# Substitutions in an antibody Fv designed against a GIY-YIG domain-containing protein

The target was a GIY-YIG domain-containing protein from Pseudomonadota.

Target sequence: MDRARRKALTQFYKLALPPMGIYAVRNLANGRMLVDQSTNLTGALNRHRTELKLGSHRNKALMDDWRAHGDAGFVFEVLEKIEERPEPDFDYKAEMTRLLALWHTRVPPGSAASYL

Starting Fv, with heavy and light chains each numbered sequentially: VH: EVQLLESGGGLVQPGGSLRLSCAASGFTFEDFAMSWVRQAPGKGLEWVSSIDLGDLFTYYADSVKGRFTISRDNSKNTLYLQMNSLRAEDTAVYYCARMPVDASSGGNNEIVWGQGTTVTVSS VL: QAVLTQPASLSASPGASASLTCTLRSGNKDIIPAMYWYQQKPGSPPQYLLRYLSDSHKQQGSGVPSRFSGSKDASANAGILLISGLQSEDEADYYCMIFHSNSQVFGGGTKLTVL

Predicted structure:
Amino acid sequence: MDRARRKALTQFYKLALPPMGIYAVRNLANGRMLVDQSTNLTGALNRHRTELKLGSHRNKALMDDWRAHGDAGFVFEVLEKIEERPEPDFDYKAEMTRLLALWHTRVPPGSAASYL
Amino acid sequence: EVQLLESGGGLVQPGGSLRLSCAASGFTFEDFAMSWVRQAPGKGLEWVSSIDLGDLFTYYADSVKGRFTISRDNSKNTLYLQMNSLRAEDTAVYYCARMPVDASSGGNNEIVWGQGTTVTVSS
Amino acid sequence: QAVLTQPASLSASPGASASLTCTLRSGNKDIIPAMYWYQQKPGSPPQYLLRYLSDSHKQQGSGVPSRFSGSKDASANAGILLISGLQSEDEADYYCMIFHSNSQVFGGGTKLTVL
């Protein structure tokens, strides 16, 4: 179990907010992935899948690879949820921005590893 | 042009260890996911392990989880397979394979295979 | 978990066609993913032949003759490698493979005999 997965597995359900955090759309054949943030993880993953199935996804590389491999060739997964914090003024937006930047050091936008 | 050359195979007793290497040339190694596939004598092909372009995600067949570790050194264009707690059923030719890339990367979608290295585990 | 099943052997005459099936059994039988086909001759590593998802999304391997083609039979949940105009050099083992759930799954292989 790698370091990123260990962190994702230790996240806890938060009750007061919709699930937010970092997600991936990953190509199983080549390992290339789209890694991005959302304030609604389930909604973001559903939107990506729907746009790909309809052929309307604006990411050309991802759309091309979807056509070559089909739905079964991709994994849609949550990488990291932002845990609910006891501080009443905790800046969830800043925390999400920080986590995305860390993930993007491992999957740099513009690189062969990333659809972004 | 594209070449994958496996090494490190040999004869080892059960419970022993070996480290396989796969030297890559003719392509930009860090742009490709890599895998190991093995073939026991007289048997078919069996996937062993895969690694992404870095070391972020690694995957293993159930038969080798906890015993084998895939890794890569992009600065040396080399893929590795550390094999521990070897068993007789691990006896096989081990192939290094370059995973496909998509057309958007300007690459070839073919999987490319090396020539293989033989591991024999016998008491 | 996904399993690919291939018949162990198949025989066909020179000049005829051979249809090599690769049947997918998984917990969910929705869509056959892109299927990769390999040829292996004795003493050699496998050689990539082609990938097939659909007539619009397929790829022939470099130097692979056009008499090798892919298709699928959705009713049987199977991919098919068709070899037309069989030649003696087509005698080999043939493997199918798919990517599935972070894994690669190979079929058991079919030994094609041309006689």
């Amino acid at each position: 179990m790698d370091r990123a997965r260990r962190k994702a597995l230790t996240q806890f359900y938060k009750l007061a907010l919709p699930p937010m955090g970092i997600y991936a759309v990953r190509n199983l054949a080549n390992g290339r992935m789209l890694v991005d943030q959302s304030t609604n993880l389930t909604g973001a993953l559903n939107r990506h899948r729907t746009e790909l199935k309809l052929g309307s996804h604006r990411n050309k590389a991802l759309m091309d690879d979807w056509r070559a491999h089909g739905d079964a060739g991709f994994v849609f997964e949550v990488l990291e949820k932002i845990e609910e914090r006891p501080e009443p003024d905790f800046d969830y937006k800043a925390e999400m921005t920080r986590l995305l930047a860390l993930w993007h050091t491992r999957v740099p936008p513009g690189s062969a590893a990333s659809y972004l | 042009e594209v070449q994958l050359l496996e090494s490190g195979g040999g004869l080892v007793q059960p419970g022993g260890s070996l480290r396989l290497s796969c030297a890559a040339s003719g392509f930009t190694f860090e742009d490709f996911a890599m895998s190991w596939v093995r073939q026991a004598p007289g048997k078919g092909l069996e996937w062993v392990s895969s690694i992404d372009l870095g070391d972020l995600f690694t995957y293993y067949a159930d038969s080798v989880k906890g015993r084998f570790t895939i890794s890569r050194d992009n600065s040396k264009n080399t893929l590795y397979l550390q094999m521990n707690s070897l068993r007789a059923e691990d006896t096989a030719v081990y192939y290094c394979a370059r995973m496909p890339v998509d057309a958007s990367s300007g690459g070839n979608n073919e999987i490319v295979w090396g020539q293989g290295t033989t591991v024999t585990v016998s008491s | 978990q996904a399993v690919l099943t291939q018949p162990a052997s198949l025989s066909a005459s020179p000049g005829a066609s051979a249809s090599l099936t690769c049947t997918l059994r998984s917990g969910n039988k929705d869509i056959i993913p892109a299927m990769y086909w390999y040829q292996q001759k004795p003493g050699s590593p496998p050689q990539y032949l082609l990938r097939y998802l659909s007539d619009s999304h397929k790829q022939q391997g470099s130097g692979v003759p056009s008499r090798f083609s892919g298709s699928k039979d959705a009713s049987a949940n199977a991919g098919i490698l068709l070899i037309s105009g069989l030649q003696s050099e087509d005698e080999a083992d043939y493997y199918c493979m798919i990517f599935h759930s972070n894994s690669q799954v190979f079929g058991g292989g079919t030994k094609l005999t041309v006689l």

All structures and binding outcomes below were computed predictions, not measurements.

Round 1. Heavy Leu53Arg was made in CDR-H2. The starting Fv, the first parent sequence, could not be placed reliably on the target, so the leucine had no assignable contacts. With this substitution, the predicted hold on the target loosened, and the parent was kept. The variant's placement was also uncertain, leaving no structural explanation.

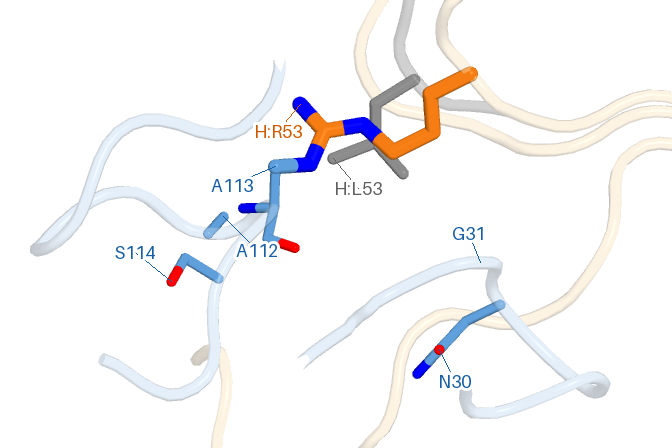
Heavy Leu53Arg is shown with target Asn30, Gly31, Ala112 and Ala113, with the old side chain gray, the new one orange and target residues blue. Dashes in these pictures mark polar contacts in a single prediction; the description keeps to bonds found in a majority of the models.

Round 2. Heavy Pro100Tyr replaced a rigid CDR-H3 residue of unknown contacts with a large aromatic one. The predicted effect was weaker binding, and the proline stayed. No dependable complex emerged to show why.

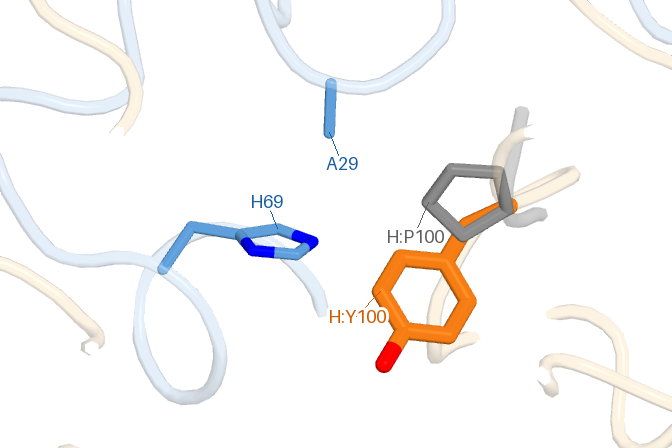
Heavy Pro100Tyr is shown with target Ala29 and His69.

Round 3. Heavy Tyr59Val in CDR-H2 was combined with heavy Ser104Asp in CDR-H3; neither original residue had defined partners. When the pair was introduced, binding was predicted to weaken, and both were dropped. The binding mode remained unresolved, and the effects of the lost ring and the added charge could not be separated.

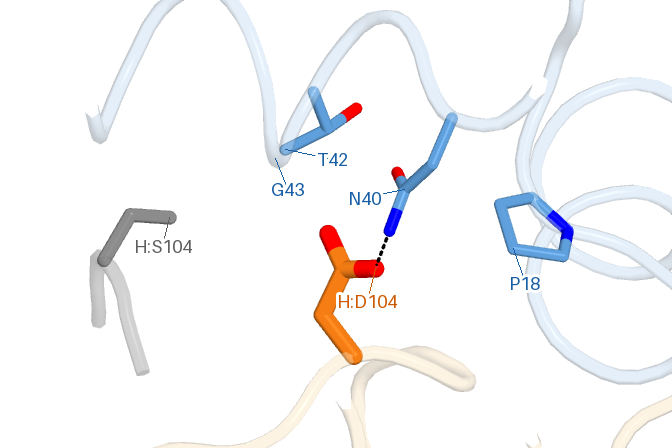
Heavy Ser104Asp is shown with target Pro18, Asn40, Thr42 and Gly43, with the parent laid onto the variant's pose.

Round 4. Light Phe99Tyr added a hydroxyl to a CDR-L3 ring whose contacts were likewise undefined. With it, the modelled hold loosened, so the parent sequence stood. The structure was again too uncertain to suggest a cause.

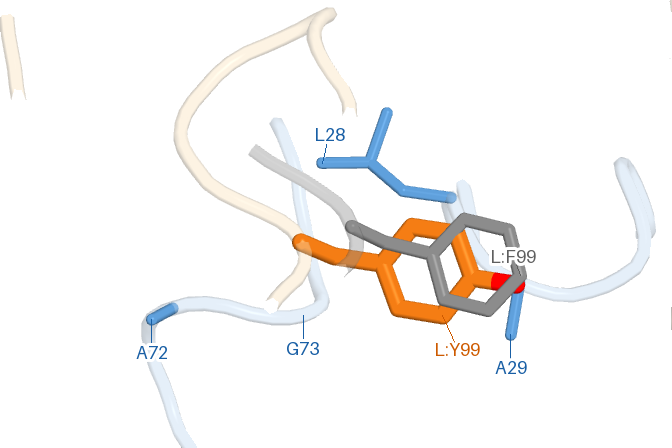
Light Phe99Tyr is shown with target Leu28, Ala29, Ala72 and Gly73.

Round 5. Heavy Ala33Leu in CDR-H1 and heavy Val101Gly in CDR-H3 changed two more residues without assignable contacts. The predicted effect was stronger binding, and the variant became the parent sequence. The Fv now adopted a defined position, in which heavy Leu33 rested against target Asn30 and heavy Gly101 only grazed it. Leucine may have supplied packing beyond alanine's reach, while glycine may have relieved crowding or freed the loop, but neither was tested alone.

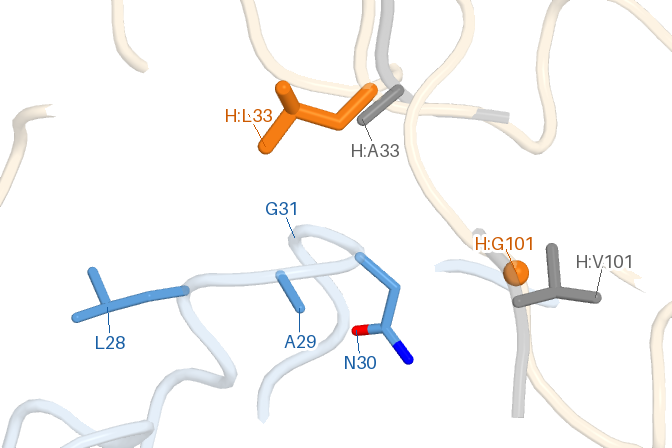
Heavy Ala33Leu and heavy Val101Gly are shown with target Leu28, Ala29, Asn30 and Gly31.

Round 6. Heavy Leu33Phe enlarged the side chain lying against target Asn30. When it was introduced, predicted binding weakened greatly, and leucine was retained. The complex could no longer be modelled with confidence, suggesting that a rigid ring was too bulky for the space beside this target loop.

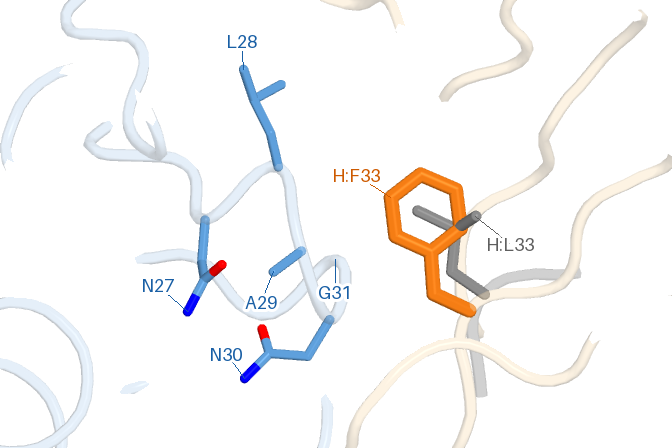
Heavy Leu33Phe is shown with target Asn27 through Gly31.

Round 7. Heavy Leu53Arg was made in the parent sequence from round 5, where the leucine contacted target Gly31, Ala112 and Ala113. With it, the predicted hold tightened greatly, and the substitution was carried forward. The arginine hydrogen-bonded to the backbone of target Asn30 and Ala112 and lay against target Asn30, Gly31, Arg32 and Ala113. Heavy Leu33 also gained a main-chain hydrogen bond with target Asn30 and contact with target Gly31, while heavy Asp52 met target Met33. Bridging two loops with a long hydrogen-bond donor apparently outweighed the nearby positive charge of target Arg32. The contrast with round 1 implied that this benefit depended on one or both substitutions from round 5.

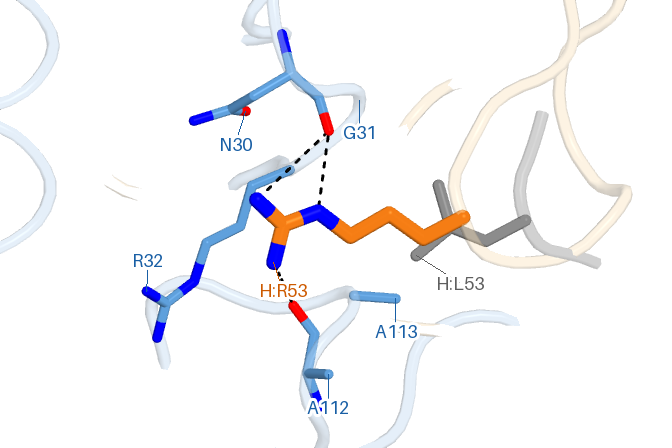
Heavy Leu53Arg is shown with target Asn30, Gly31, Arg32, Ala112 and Ala113.

Round 8. Heavy Tyr59Leu was paired with the framework substitution light Arg51Leu. The tyrosine had hydrogen-bonded to target Arg26 and packed against it and target Leu28; the arginine had touched target Ala68 and hydrogen-bonded to its backbone. The computed effect was much weaker binding, and neither was kept. Both leucines made only glancing contact, and heavy Pro100 lost its contact with target His69, although heavy Asp102 gained a hydrogen bond to target Asn30. The shorter, nonpolar side chains probably cost both reach and hydrogen bonding, with each position's share unknown.

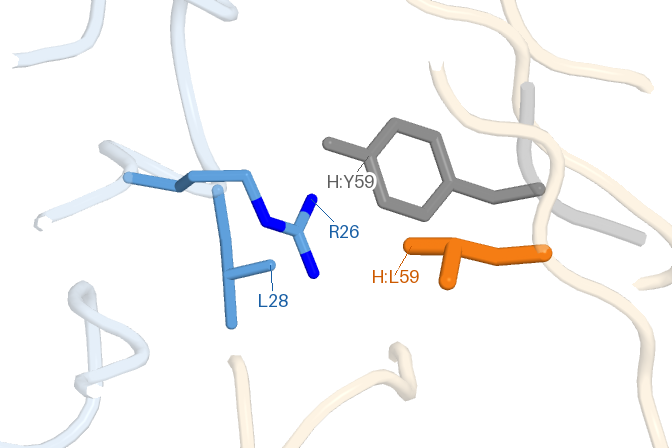
Heavy Tyr59Leu is shown with target Arg26 and Leu28.

Round 9. Heavy Leu33Ile was combined with heavy Asp102Lys in CDR-H3. The leucine had contacted target Asn30 and Gly31, with a main-chain hydrogen bond to the former; the aspartate had formed a salt bridge with target Arg32 while lying near target Asp65. When both were introduced, computed binding weakened sharply, and the parent was kept. Isoleucine preserved the packing but not the hydrogen bond, and lysine put a like charge beside target Arg32. Heavy Asp52 and Arg53 lost packing, while heavy Phe57 reached target Trp103 and light His57 reached target Ala68. Charge reversal was a plausible cause, though isoleucine's branching near the backbone may also have contributed.

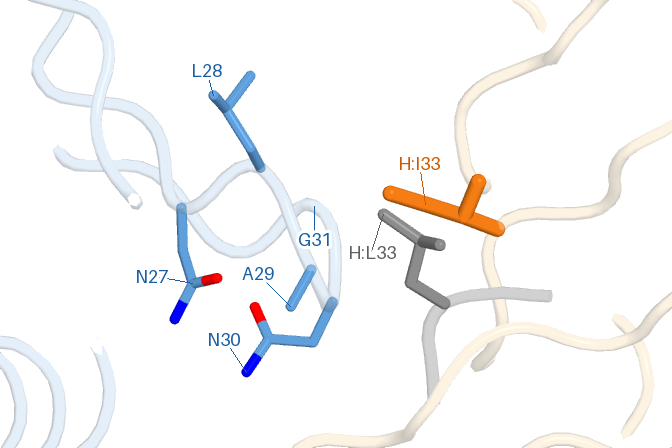
Heavy Leu33Ile is shown with target Asn27 through Gly31.

Round 10. Heavy Asp31Phe in CDR-H1 accompanied heavy Leu56Asp in CDR-H2. The aspartate had only brushed target Asn30 and Ala112, whereas the leucine had nestled against target Trp103, Arg106 and Val107. With the pair, the predicted hold loosened greatly, and both were discarded. No reliable placement remained. Putting a carboxylate against a largely nonpolar patch may have been costly despite target Arg106, but the added phenylalanine could also have interfered.

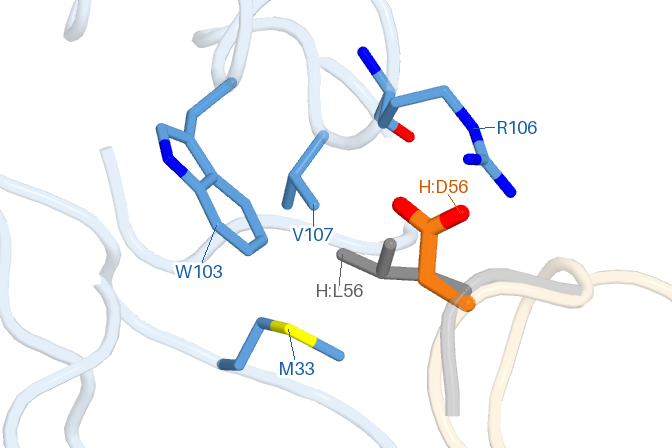
Heavy Leu56Asp is shown with target Met33, Trp103, Arg106 and Val107, with the variant laid onto the parent's pose.

Round 11. Heavy Leu33Pro replaced the residue that contacted target Asn30 and Gly31 and shared a backbone hydrogen bond with the former. The modelled effect was much weaker binding, so leucine stayed. Proline still touched target Asn30 but lost the other two interactions; heavy Asp52 also lost its packing with target Met33, and heavy Arg53 with target Asn30. Proline lacks an amide hydrogen and constrains the main chain, either of which could have disrupted the pairing of the loops.

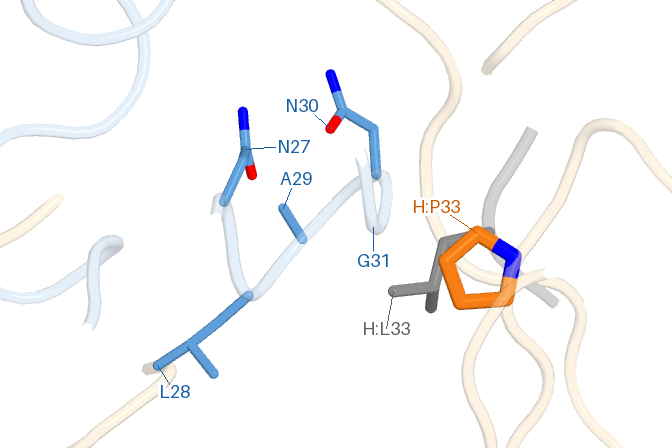
Heavy Leu33Pro is shown with target Asn27 through Gly31.

Round 12. Heavy Phe57Asp in CDR-H2 was made with heavy Ala103Asn in CDR-H3. The phenylalanine had covered target Arg26, Met33 and Leu79; the alanine had sat against helical target residues Asp64 and Asp65, its backbone hydrogen-bonding to the latter. When these were introduced, binding was predicted to weaken greatly, and the parent stood. The variant had no well-defined position. Loss of aromatic packing on the strands, crowding at the helix, or both could have been responsible.

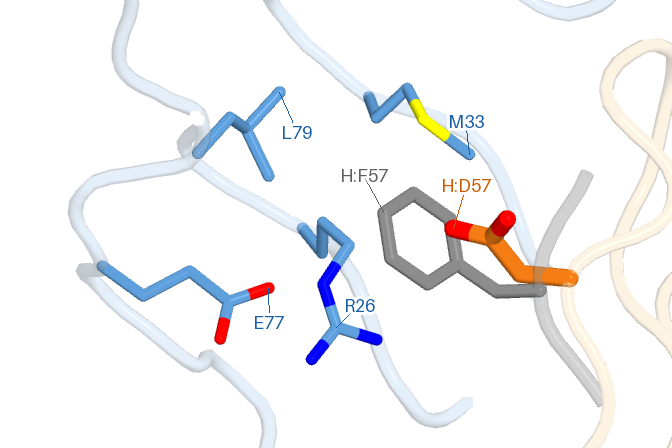
Heavy Phe57Asp is shown with target Arg26, Met33, Glu77 and Leu79, with the variant laid onto the parent's pose.

Round 13. Heavy Asp55Gly in CDR-H2 was paired with light Leu53Gln in CDR-L2. The aspartate had formed a salt bridge with target Arg106, and the leucine had skimmed target Arg67 through Gly70. With both substitutions, the predicted hold tightened, and they entered the parent sequence. The glycine made no consistent contact, and the glutamine only brushed target Arg67, Ala68 and Gly70, so the contacts did not explain the gain. Glycine may have eased a turn, or glutamine may have better suited an exposed edge.

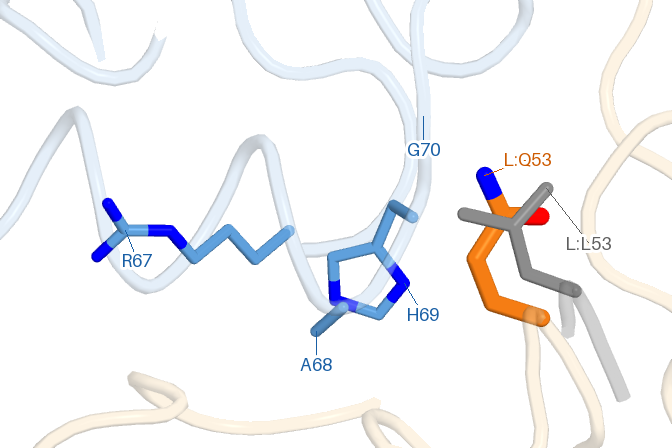
Light Leu53Gln is shown with target Arg67, Ala68, His69 and Gly70.

Round 14. Heavy Arg53Glu and light Arg51Phe replaced two arginines that hydrogen-bonded to the target backbone, the first at Asn30 and Ala112 and the second at Ala68. The predicted effect was much weaker binding, and neither was adopted. The Fv could no longer be placed reliably. Neither new side chain could donate those hydrogen bonds, which probably mattered more than any attraction between glutamate and target Arg32, although the substitutions were not separated.

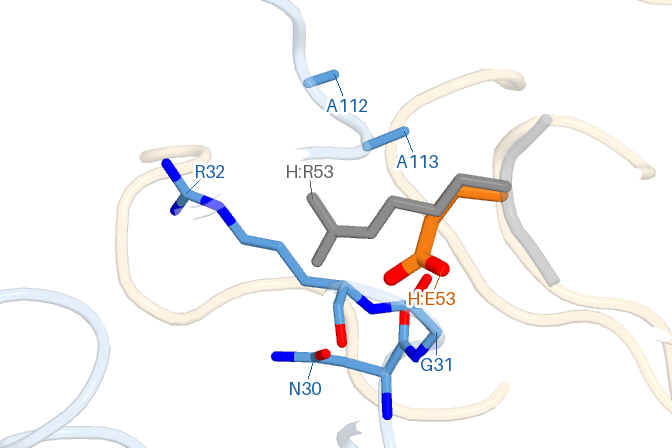
Heavy Arg53Glu is shown with target Asn30, Gly31, Arg32, Ala112 and Ala113, with the variant laid onto the parent's pose.

The highest-ranked variant was that of round 13, predicted to bind far better than the starting Fv. It carried heavy Ala33Leu, Leu53Arg, Asp55Gly and Val101Gly, together with light Leu53Gln.

Final sequence: VH: EVQLLESGGGLVQPGGSLRLSCAASGFTFEDFLMSWVRQAPGKGLEWVSSIDRGGLFTYYADSVKGRFTISRDNSKNTLYLQMNSLRAEDTAVYYCARMPGDASSGGNNEIVWGQGTTVTVSS VL: QAVLTQPASLSASPGASASLTCTLRSGNKDIIPAMYWYQQKPGSPPQYLLRYQSDSHKQQGSGVPSRFSGSKDASANAGILLISGLQSEDEADYYCMIFHSNSQVFGGGTKLTVL

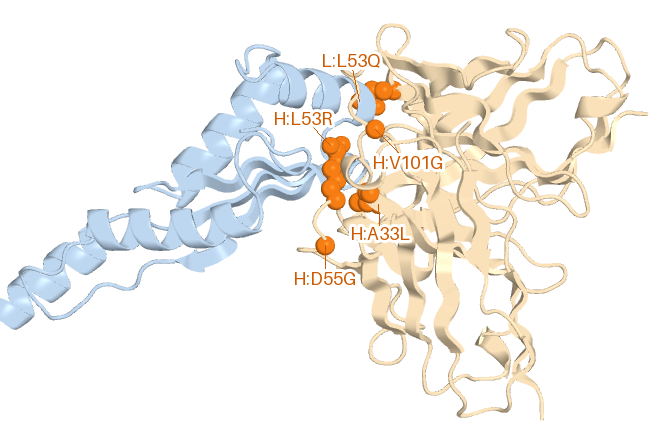
The final complex is shown with the target pale blue, the binder pale orange and side chains differing from the start as orange spheres.

Overall, the predictions favored a binder that gripped the target loop at Asn30 and Gly31, using leucine at heavy 33 for packing and backbone pairing and arginine at heavy 53 to bridge to target Ala112. That arginine helped only once heavy Leu33 and Gly101 were present. Paired substitutions gave less direct support for a nonpolar residue at heavy 56 against target Trp103, aromatics at heavy 57 and 59 around target Arg26, an acid at heavy 102 facing target Arg32, a small residue at heavy 103, and a long hydrogen-bond donor at light 51. Heavy Gly55 and light Gln53 were favored together, so the salt bridge to target Arg106 appeared dispensable. The predictions disfavored phenylalanine or proline at heavy 33, as well as combinations that put acids on the nonpolar patches, reversed the charge at heavy 102 or removed the arginines bonded to the target backbone.